Fitting a nanobody to a Brachyspira Smr domain-containing protein

An exposed strand offers backbone hydrogen bonds, while a neighbouring helix offers aromatic and aliphatic side chains, with charged groups close by. A nanobody must accommodate all of this chemistry at once at this site on an Smr domain-containing protein from Brachyspira. All structures and binding outcomes here are computed rather than measured.

Target sequence: MNLFIDLHRKSAKEARRYFTSLLMMLCILKLLFGDNLSINIEIVFGRGLHSENKRPILKYVILRQAERYKYFGYKYKLNKKTANGSMIITF

Starting nanobody: QVQLQESGGGLVQAGGSLRLSCTTSGFDFLFSGLSWFRQAPGEEREFVGAIDGLVGFTDYADSVKGRFTISRDNAKNTFYLQMNSLKTEDTAVYYCAKGKPLWGGYRPSNMEYWGQGTQVTVSS

Predicted structure:
């Protein structure tokens, strides 16, 4: 199953809240369905190349959350096809 | 196959309320998001609000925040748009749409499926 989420116009607080809730829900579903559930998720947060925000604050917030909850058993990596403006999570 | 059908449109006085329905079929509600858009004559379709099916979060355009509420009834495969405190500028054809993003990215170009639309007319 391939899911796509676009957070790049959200505040860091909104994005973090949604992302954490998403990870928790998917972890629960994976526990319930095990190997019968395979999920790939693309999370878009932007590259932060606009003049108002040359620091990718949203990117770092989301990456920190992804690392914090990596004990859920998923893997993640930045998506080079989007010039690191998104990540791929694999459950 | 994905199908979306809006209903519940009509004529209402300013300050009144109306509830629109979007009956859906052909997709898994749990891993889907649904968006409401509207289009006034001569204008492009504009985002109204959305609900995500997995986490259950809602989002709204600033012009409707506090007045419009999206909800769902899983048993009926139906999404609702409750519109309160209606204004004449809310007059439009209202559409429900299913897009590629589960959450975020509320542009018409991201929507893969559209309903036929239902007319809402708010009189002064």
């Amino acid at each position: 199953m391939n899911l796509f989420i676009d957070l790049h116009r959200k505040s860091a607080k909104e994005a973090r809240r949604y992302f954490t809730s998403l990870l928790m829900m998917l972890c629960i579903l994976k526990l319930l369905f095990g190997d019968n559930l395979s999920i790939n998720i693309e999370i878009v947060f932007g590259r932060g190349l606009h003049s108002e925000n040359k620091r990718p604050i949203l990117k770092y917030v989301i990456l920190r959350q992804a690392e914090r909850y990596k004990y859920f058993g998923y893997k993640y990596k930045l998506n080079k096809k989007t010039a690191n403006g998104s990540m791929i999570i694999t459950f | 196959q994905v199908q979306l059908q809006e209903s519940g449109g009509g004529l209402v006085q300013a300050g009144g309320s109306l509830r629109l329905s979007c009956t859906t079929s052909g997709f898994d509600f749990l891993f889907s998001g649904l968006s409401w858009f509207r289009q006034a004559p001569g204008e492009e379709r504009e985002f109204v609000g959305a609900i995500d099916g997995l986490v259950g979060f809602t989002d709204y355009a600033d012009s409707v925040k506090g007045r419009f509420t999206i909800s769902r009834d899983n048993a009926k495969n139906t999404f609702y748009l409750q519109m309160n405190s209606l204004k004449t500028e809310d007059t439009a054809v209202y559409y429900c749409a299913k897009g590629k993003p589960l959450w975020g990215g509320y542009r018409p170009s991201n929507m893969e499926y559209w309903g036929q639309g239902t007319q809402v007319t708010v009189s002064s």

Numbering is sequential along each chain, with no antibody scheme. Initially, Leu102 and Trp103 in the binder's CDR3 loop pair their backbones with target Phe4 and Asp6. CDR2 covers the target helix around Tyr18, and Phe31 in CDR1 touches target Met1 and Leu29. Each trial mutates the best binder so far, called the template.

1. G105R replaces a CDR3 glycine that grazes target Asp6. The variant scores far below the template. Arg105 forms a salt bridge with Asp6 and touches target Phe4, but binder Leu102 loses its packing on target Ile5, and its backbone bond to Phe4 passes to binder Trp103. This shifted pairing may outweigh the salt bridge.

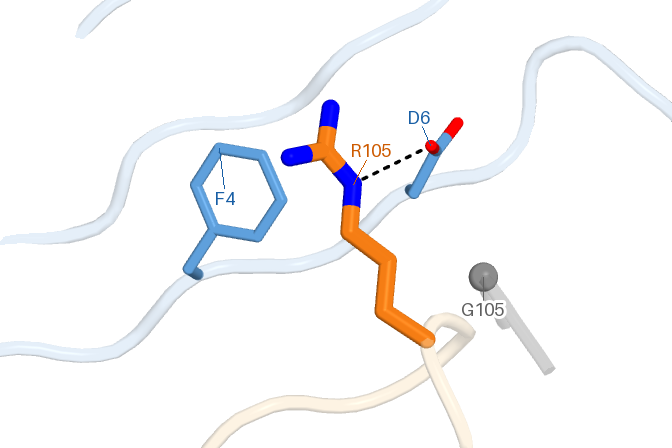
G105R beside target Phe4 and Asp6, with the old side chain gray, the new one orange and target residues blue. These views use one predicted model apiece and draw its polar contacts as dashes; the description keeps to bonds found in a majority of the models.

2. P101A removes a CDR3 proline that rests on target Phe4. It is predicted to bind better and becomes the template. Alanine keeps that contact, and binder Trp103 gains target Leu7 and Glu14, although binder Leu102 leaves target Ile5. Losing the ring may let the loop settle more comfortably.

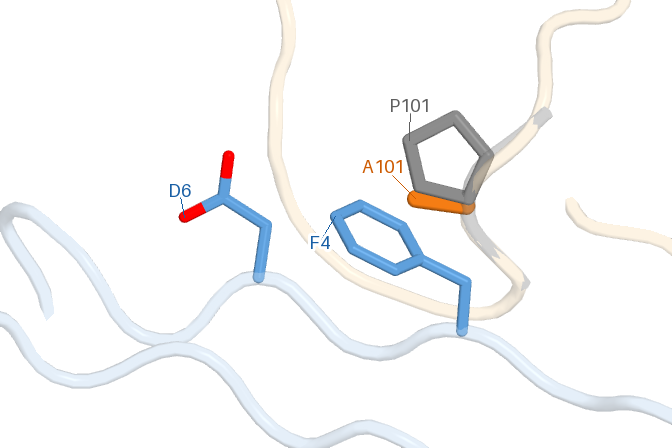
P101A with target Phe4 and Asp6.

3. Y106W enlarges a CDR3 aromatic that only brushes target Lys10. The two designs score about alike, so the template stays. Trp106 packs against Lys10, while binder Trp103 loses target Leu7, Lys10 and Glu14. Gains and losses appear to cancel.

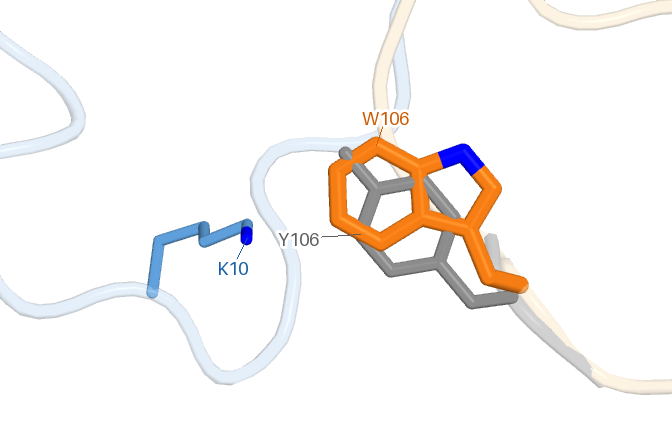
Y106W next to target Lys10.

4. A101K puts a long, positive side chain where alanine touches target Phe4. It underperforms badly in silico. Lys101 makes a salt bridge with target Asp6, but binder Lys100 loses Phe4 and binder Phe31 loses target Leu3. Fitting in the larger residue probably disturbs the packing along the strand.

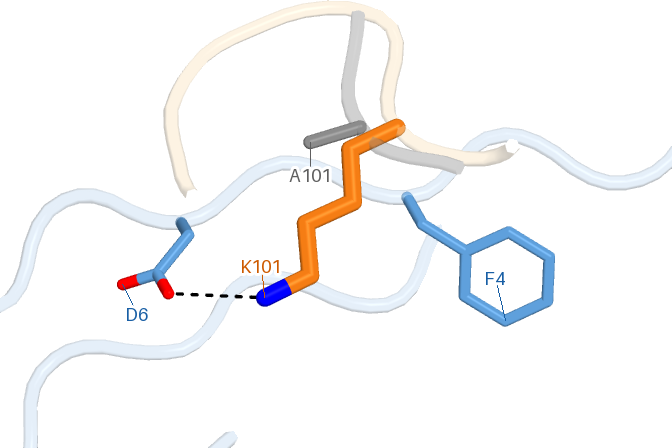
A101K near target Phe4 and Asp6.

5. L54M, F57L and K100N come together. Binder Leu54 touches target Met25, binder Phe57 covers target Arg17, Tyr18 and Ser21, and binder Lys100 meets target Phe4. The variant scores far below the template and cannot be placed reliably. Packing may suffer on both helix and strand, but no single mutation can be blamed.

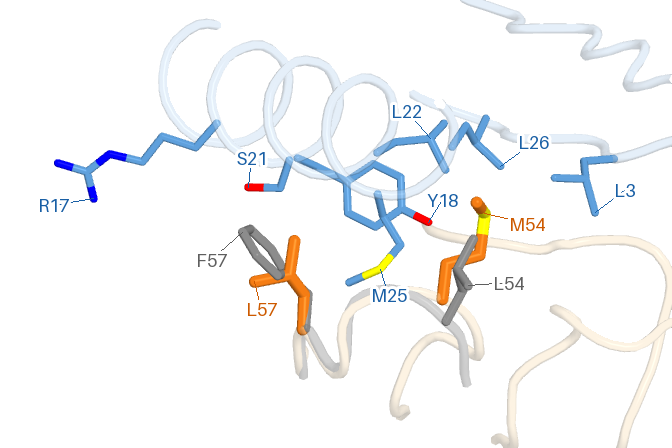
L54M and F57L laid onto the template's pose, near target Arg17, Tyr18, Ser21 and Met25.

6. V55H, F57A and A101F alter a valine lying on target Tyr18, Ser21 and Leu22, the phenylalanine beside it on the helix, and the alanine on target Phe4. Predicted binding is far worse, with no trustworthy pose. Added polarity, a lost ring and crowding at the strand are all possible causes.

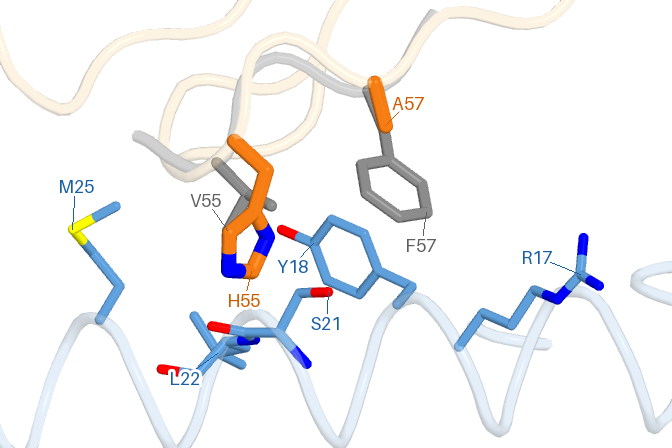
V55H and F57A on the template's pose, with target Arg17, Tyr18, Ser21 and Leu22.

7. A101G removes the methyl group from the residue contacting target Phe4. The design falls far below the template in score, and its placement is uncertain. Glycine may leave the loop too flexible. Taken with proline and lysine, this suggests that the position suits a small side chain and moderate backbone freedom.

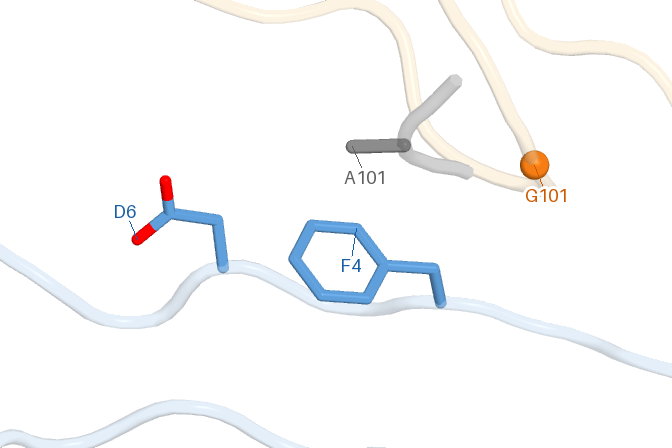
A101G overlaid on the template's pose, beside target Phe4 and Asp6.

8. G99S and G105R replace two CDR3 glycines, the first without steady target contact and the second just reaching target Asp6. The pair outperforms the template in silico and is carried forward. Arg105 packs against target Phe4 and forms a salt bridge with Asp6, while binder Leu102 keeps its backbone bond and regains target Ile5. Unlike in trial 1, the strand pairing survives. Ser99, still without steady contact, may shape the loop to accept arginine, but Ala101 is also new since that trial.

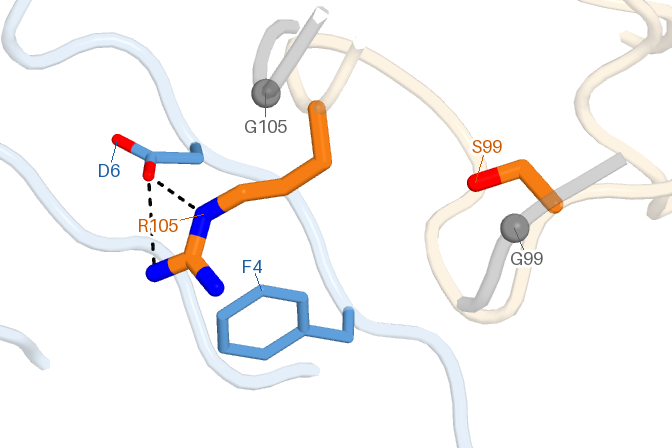
G105R and G99S with target Phe4 and Asp6.

9. V55Y brings a large aromatic to the valine's place against target Tyr18, Ser21 and Leu22. It is predicted to bind much worse. Tyrosine keeps those contacts and hydrogen bonds to the backbone of Ser21 and Leu22, but binder Leu54 loses target Leu26. The ring's bulk may shift how CDR2 sits on the helix.

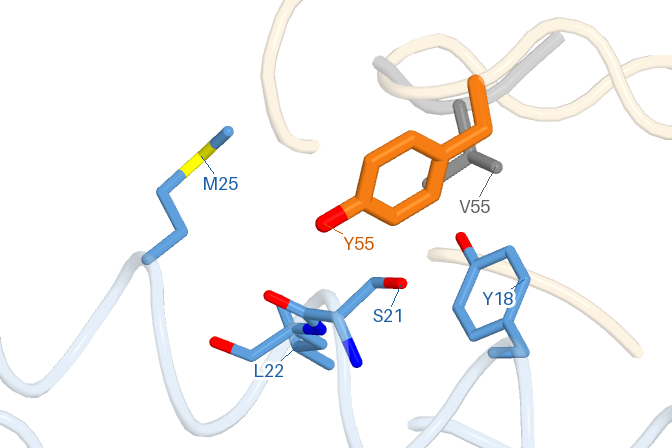
V55Y near target Tyr18, Ser21, Leu22 and Met25, with the old binder laid onto the new pose.

10. V55I adds one carbon to the same helix-facing valine. It scores about level with the template and is not kept. Isoleucine retains the contacts and also reaches target Met25, so there seems to be room for modest aliphatic growth, though little reward.

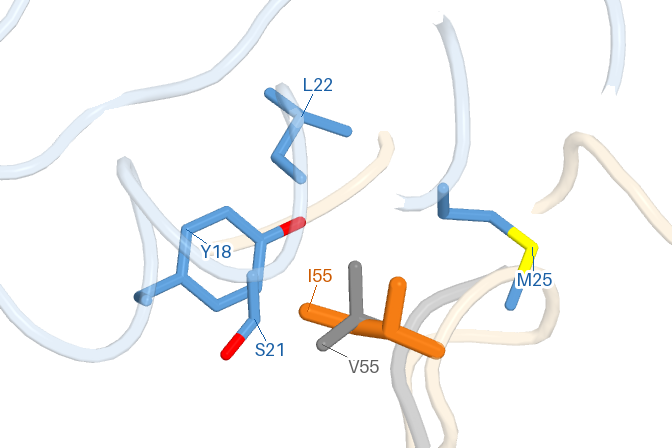
V55I against target Tyr18, Ser21, Leu22 and Met25.

11. W103D substitutes a small acid for the tryptophan that contacts target Ile5, Lys10 and Tyr18 and pairs its backbone with target Asp6. The variant underperforms heavily in silico, yielding no dependable pose. The indole spans strand and helix, which aspartate is probably too short and polar to do.

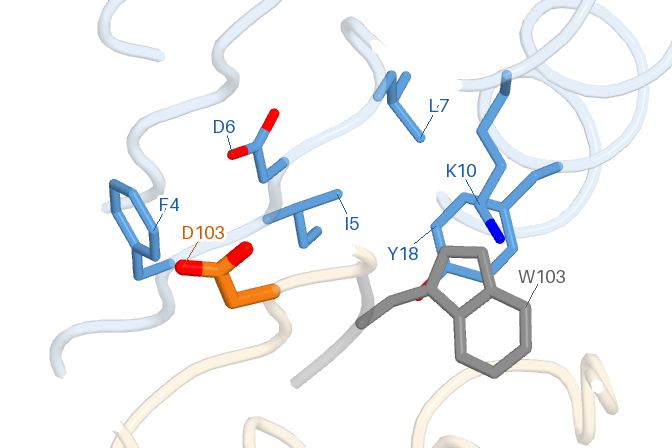
W103D on the template's pose, among target Ile5, Asp6, Lys10 and Tyr18.

12. D52R reverses the charge of a CDR2 aspartate that touches and hydrogen bonds to target Tyr18. It scores far below the template, and no convincing complex emerges. Arginine likely forfeits that bond while bringing bulk and positive charge near target Lys10.

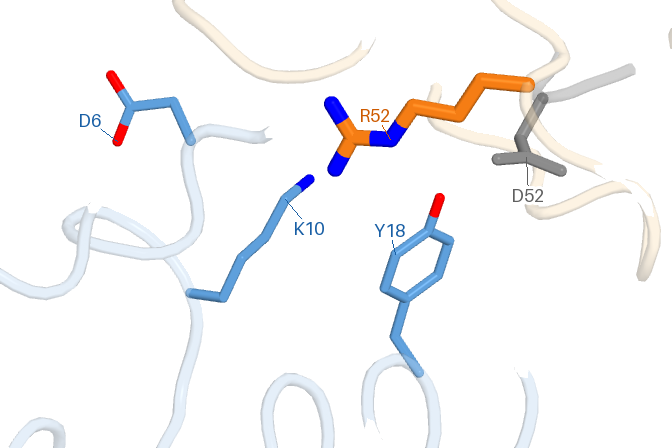
D52R placed on the template's pose, with target Asp6, Lys10 and Tyr18.

13. F57M trades the ring over target Arg17, Tyr18 and Ser21 for a flexible hydrophobic chain. Predicted binding is essentially unchanged, and the template stays. Methionine loses Ser21 but holds Arg17 and Tyr18, suggesting that nonpolar coverage matters more here than aromaticity.

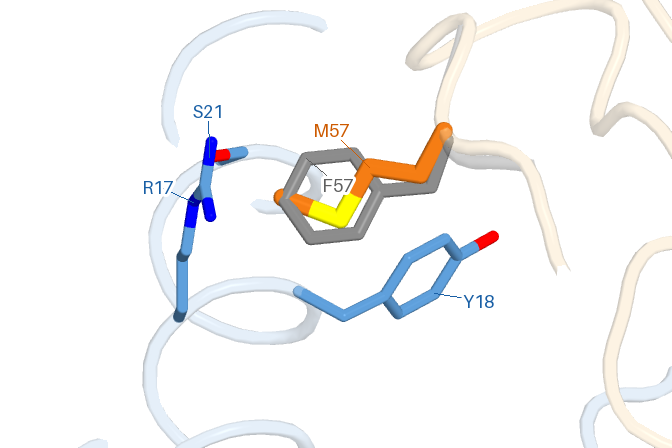
F57M over target Arg17, Tyr18 and Ser21.

14. D52V, V55I and G104H change two residues contacting target Tyr18 and a glycine that skims target Asp6 and Lys10. The combination is predicted to bind far worse and has no reliable pose. Since V55I alone is neutral, suspicion falls on losing the aspartate's hydrogen bond, crowding position 104, or both.

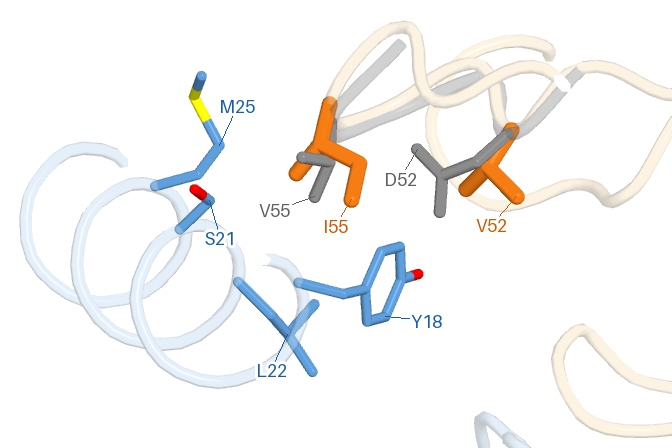
V55I and D52V on the template's pose, beside target Tyr18, Ser21, Leu22 and Met25.

15. D28N, G53V and N110D place one mutation in each CDR. Binder Asp28 lightly touches target Met1, and the other two have no steady target contact. This variant scores above the template and replaces it. The contacts stay essentially the same and do not explain the gain, nor can any one mutation take the credit.

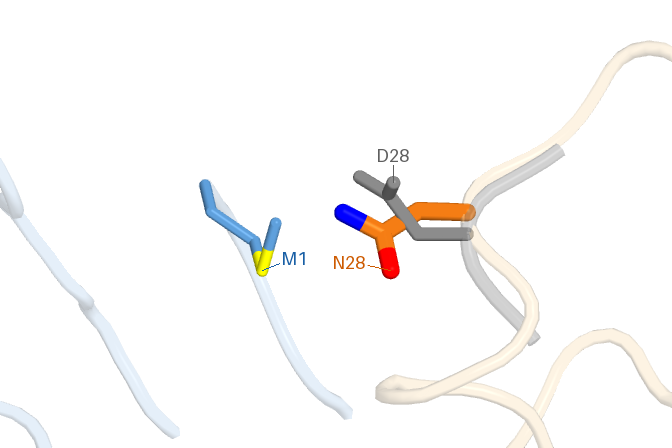
D28N beside target Met1.

16. D52W and L102R replace the aspartate bonded to target Tyr18 and the leucine that pairs with target Phe4 and rests on target Ile5. The design greatly underperforms in silico. Trp52 touches target Ile5, Leu7 and Tyr18, and Arg102 touches Phe4, but the original hydrogen bonds at both positions disappear. The new packing apparently cannot compensate.

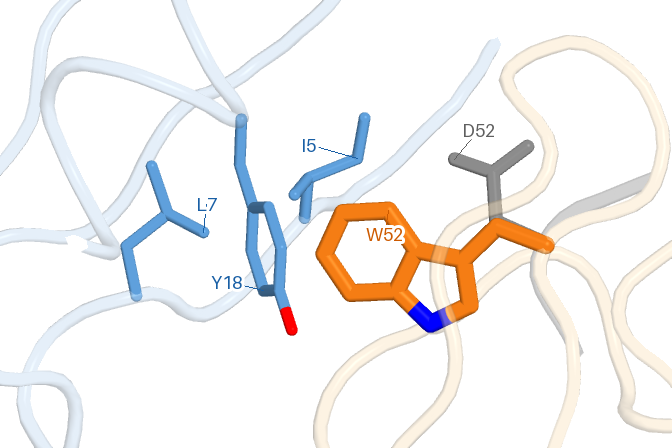
D52W with target Ile5, Leu7 and Tyr18.

17. V55A and D59Y shorten the valine on target Tyr18, Ser21 and Leu22 and replace an aspartate that forms a salt bridge with target Lys10, near target Glu14. The result scores far below the template. Ala55 reaches only Tyr18, and Tyr59 makes no steady contact. Either the thinner packing or the missing charge pair could be responsible.

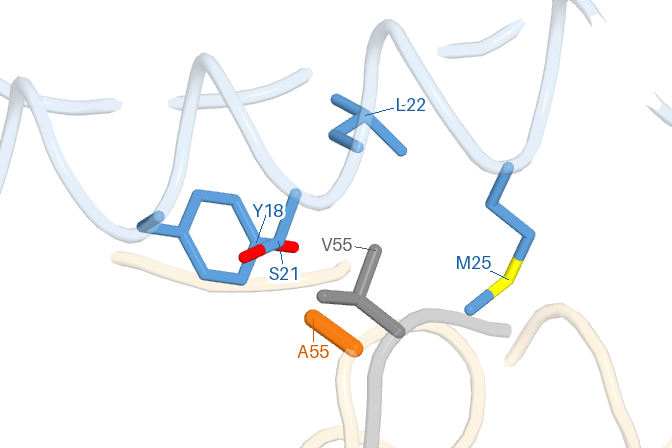
V55A facing target Tyr18, Ser21, Leu22 and Met25.

18. D52Y and G104D swap out the aspartate on target Tyr18 and the glycine near target Asp6 and Lys10. Binding is predicted to be much worse, and the pose is unresolved. Tyrosine may be too large, and the new acid may repel Asp6, but the trial cannot separate these effects.

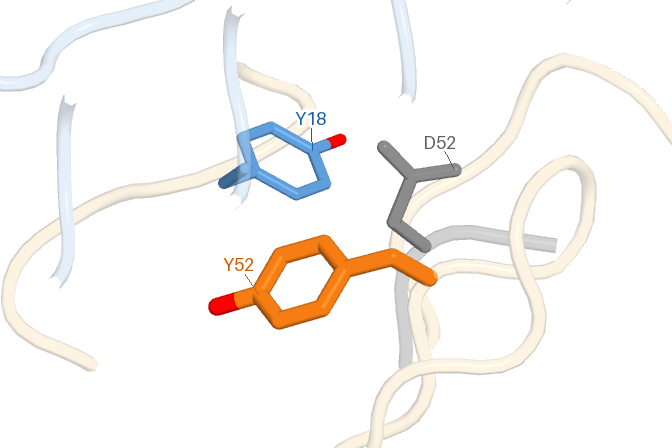
D52Y laid onto the template's pose, next to target Tyr18.

19. F31R puts a charge where CDR1's phenylalanine nestles among target Met1, Leu3, Leu29 and Ile39. It scores far below the template. Arginine keeps only Met1, and farther away binder Arg105 loses its packing on target Phe4 and Asp6. This hydrophobic patch is probably a poor home for a charged group.

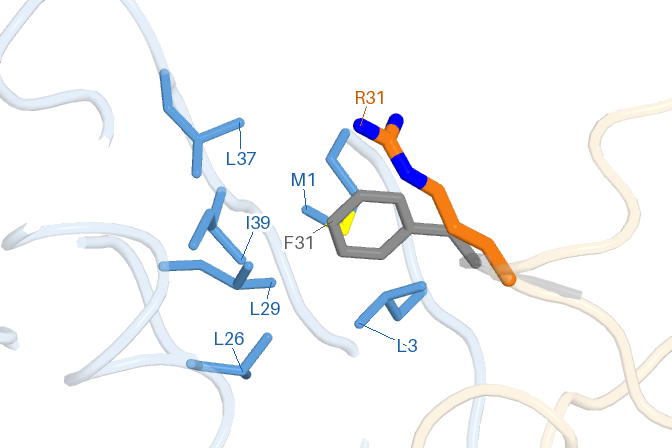
F31R amid target Met1, Leu3, Leu29 and Ile39.

The best design is the template from trial 15, carrying D28N, G53V, G99S, P101A, G105R and N110D. It scores far above the start, with a confidently predicted interface.

Final nanobody: QVQLQESGGGLVQAGGSLRLSCTTSGFNFLFSGLSWFRQAPGEEREFVGAIDVLVGFTDYADSVKGRFTISRDNAKNTFYLQMNSLKTEDTAVYYCAKSKALWGRYRPSDMEYWGQGTQVTVSS

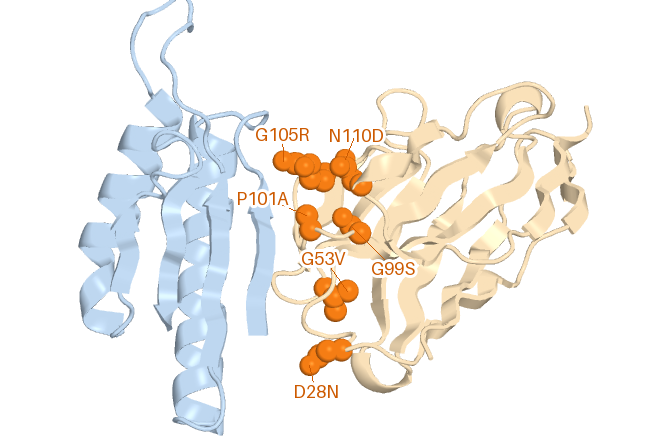
The final complex, with the target pale blue, the binder pale orange and side chains that differ from the start as orange spheres.

Along the target strand, the predictions favor intact backbone pairing from binder Leu102 and Trp103 to target Phe4 and Asp6, with the tryptophan reaching across to the helix. Binder position 101 does better with alanine than with proline, glycine or lysine. Binder Arg105 complements target Asp6, but features in an improved design only alongside Ser99 and Ala101.

In CDR2, they favor keeping Asp52 hydrogen bonded to target Tyr18 and, less certainly, Asp59 paired with target Lys10. The helix suits valine or isoleucine at binder position 55 and phenylalanine or methionine at 57. In CDR1, hydrophobic Phe31 suits the patch around target Leu3 and Leu29.

The predictions argue against charge at binder positions 31 and 103, a bulky ring at 55, and new salt bridges or hydrogen bonds that come at the expense of the existing fit.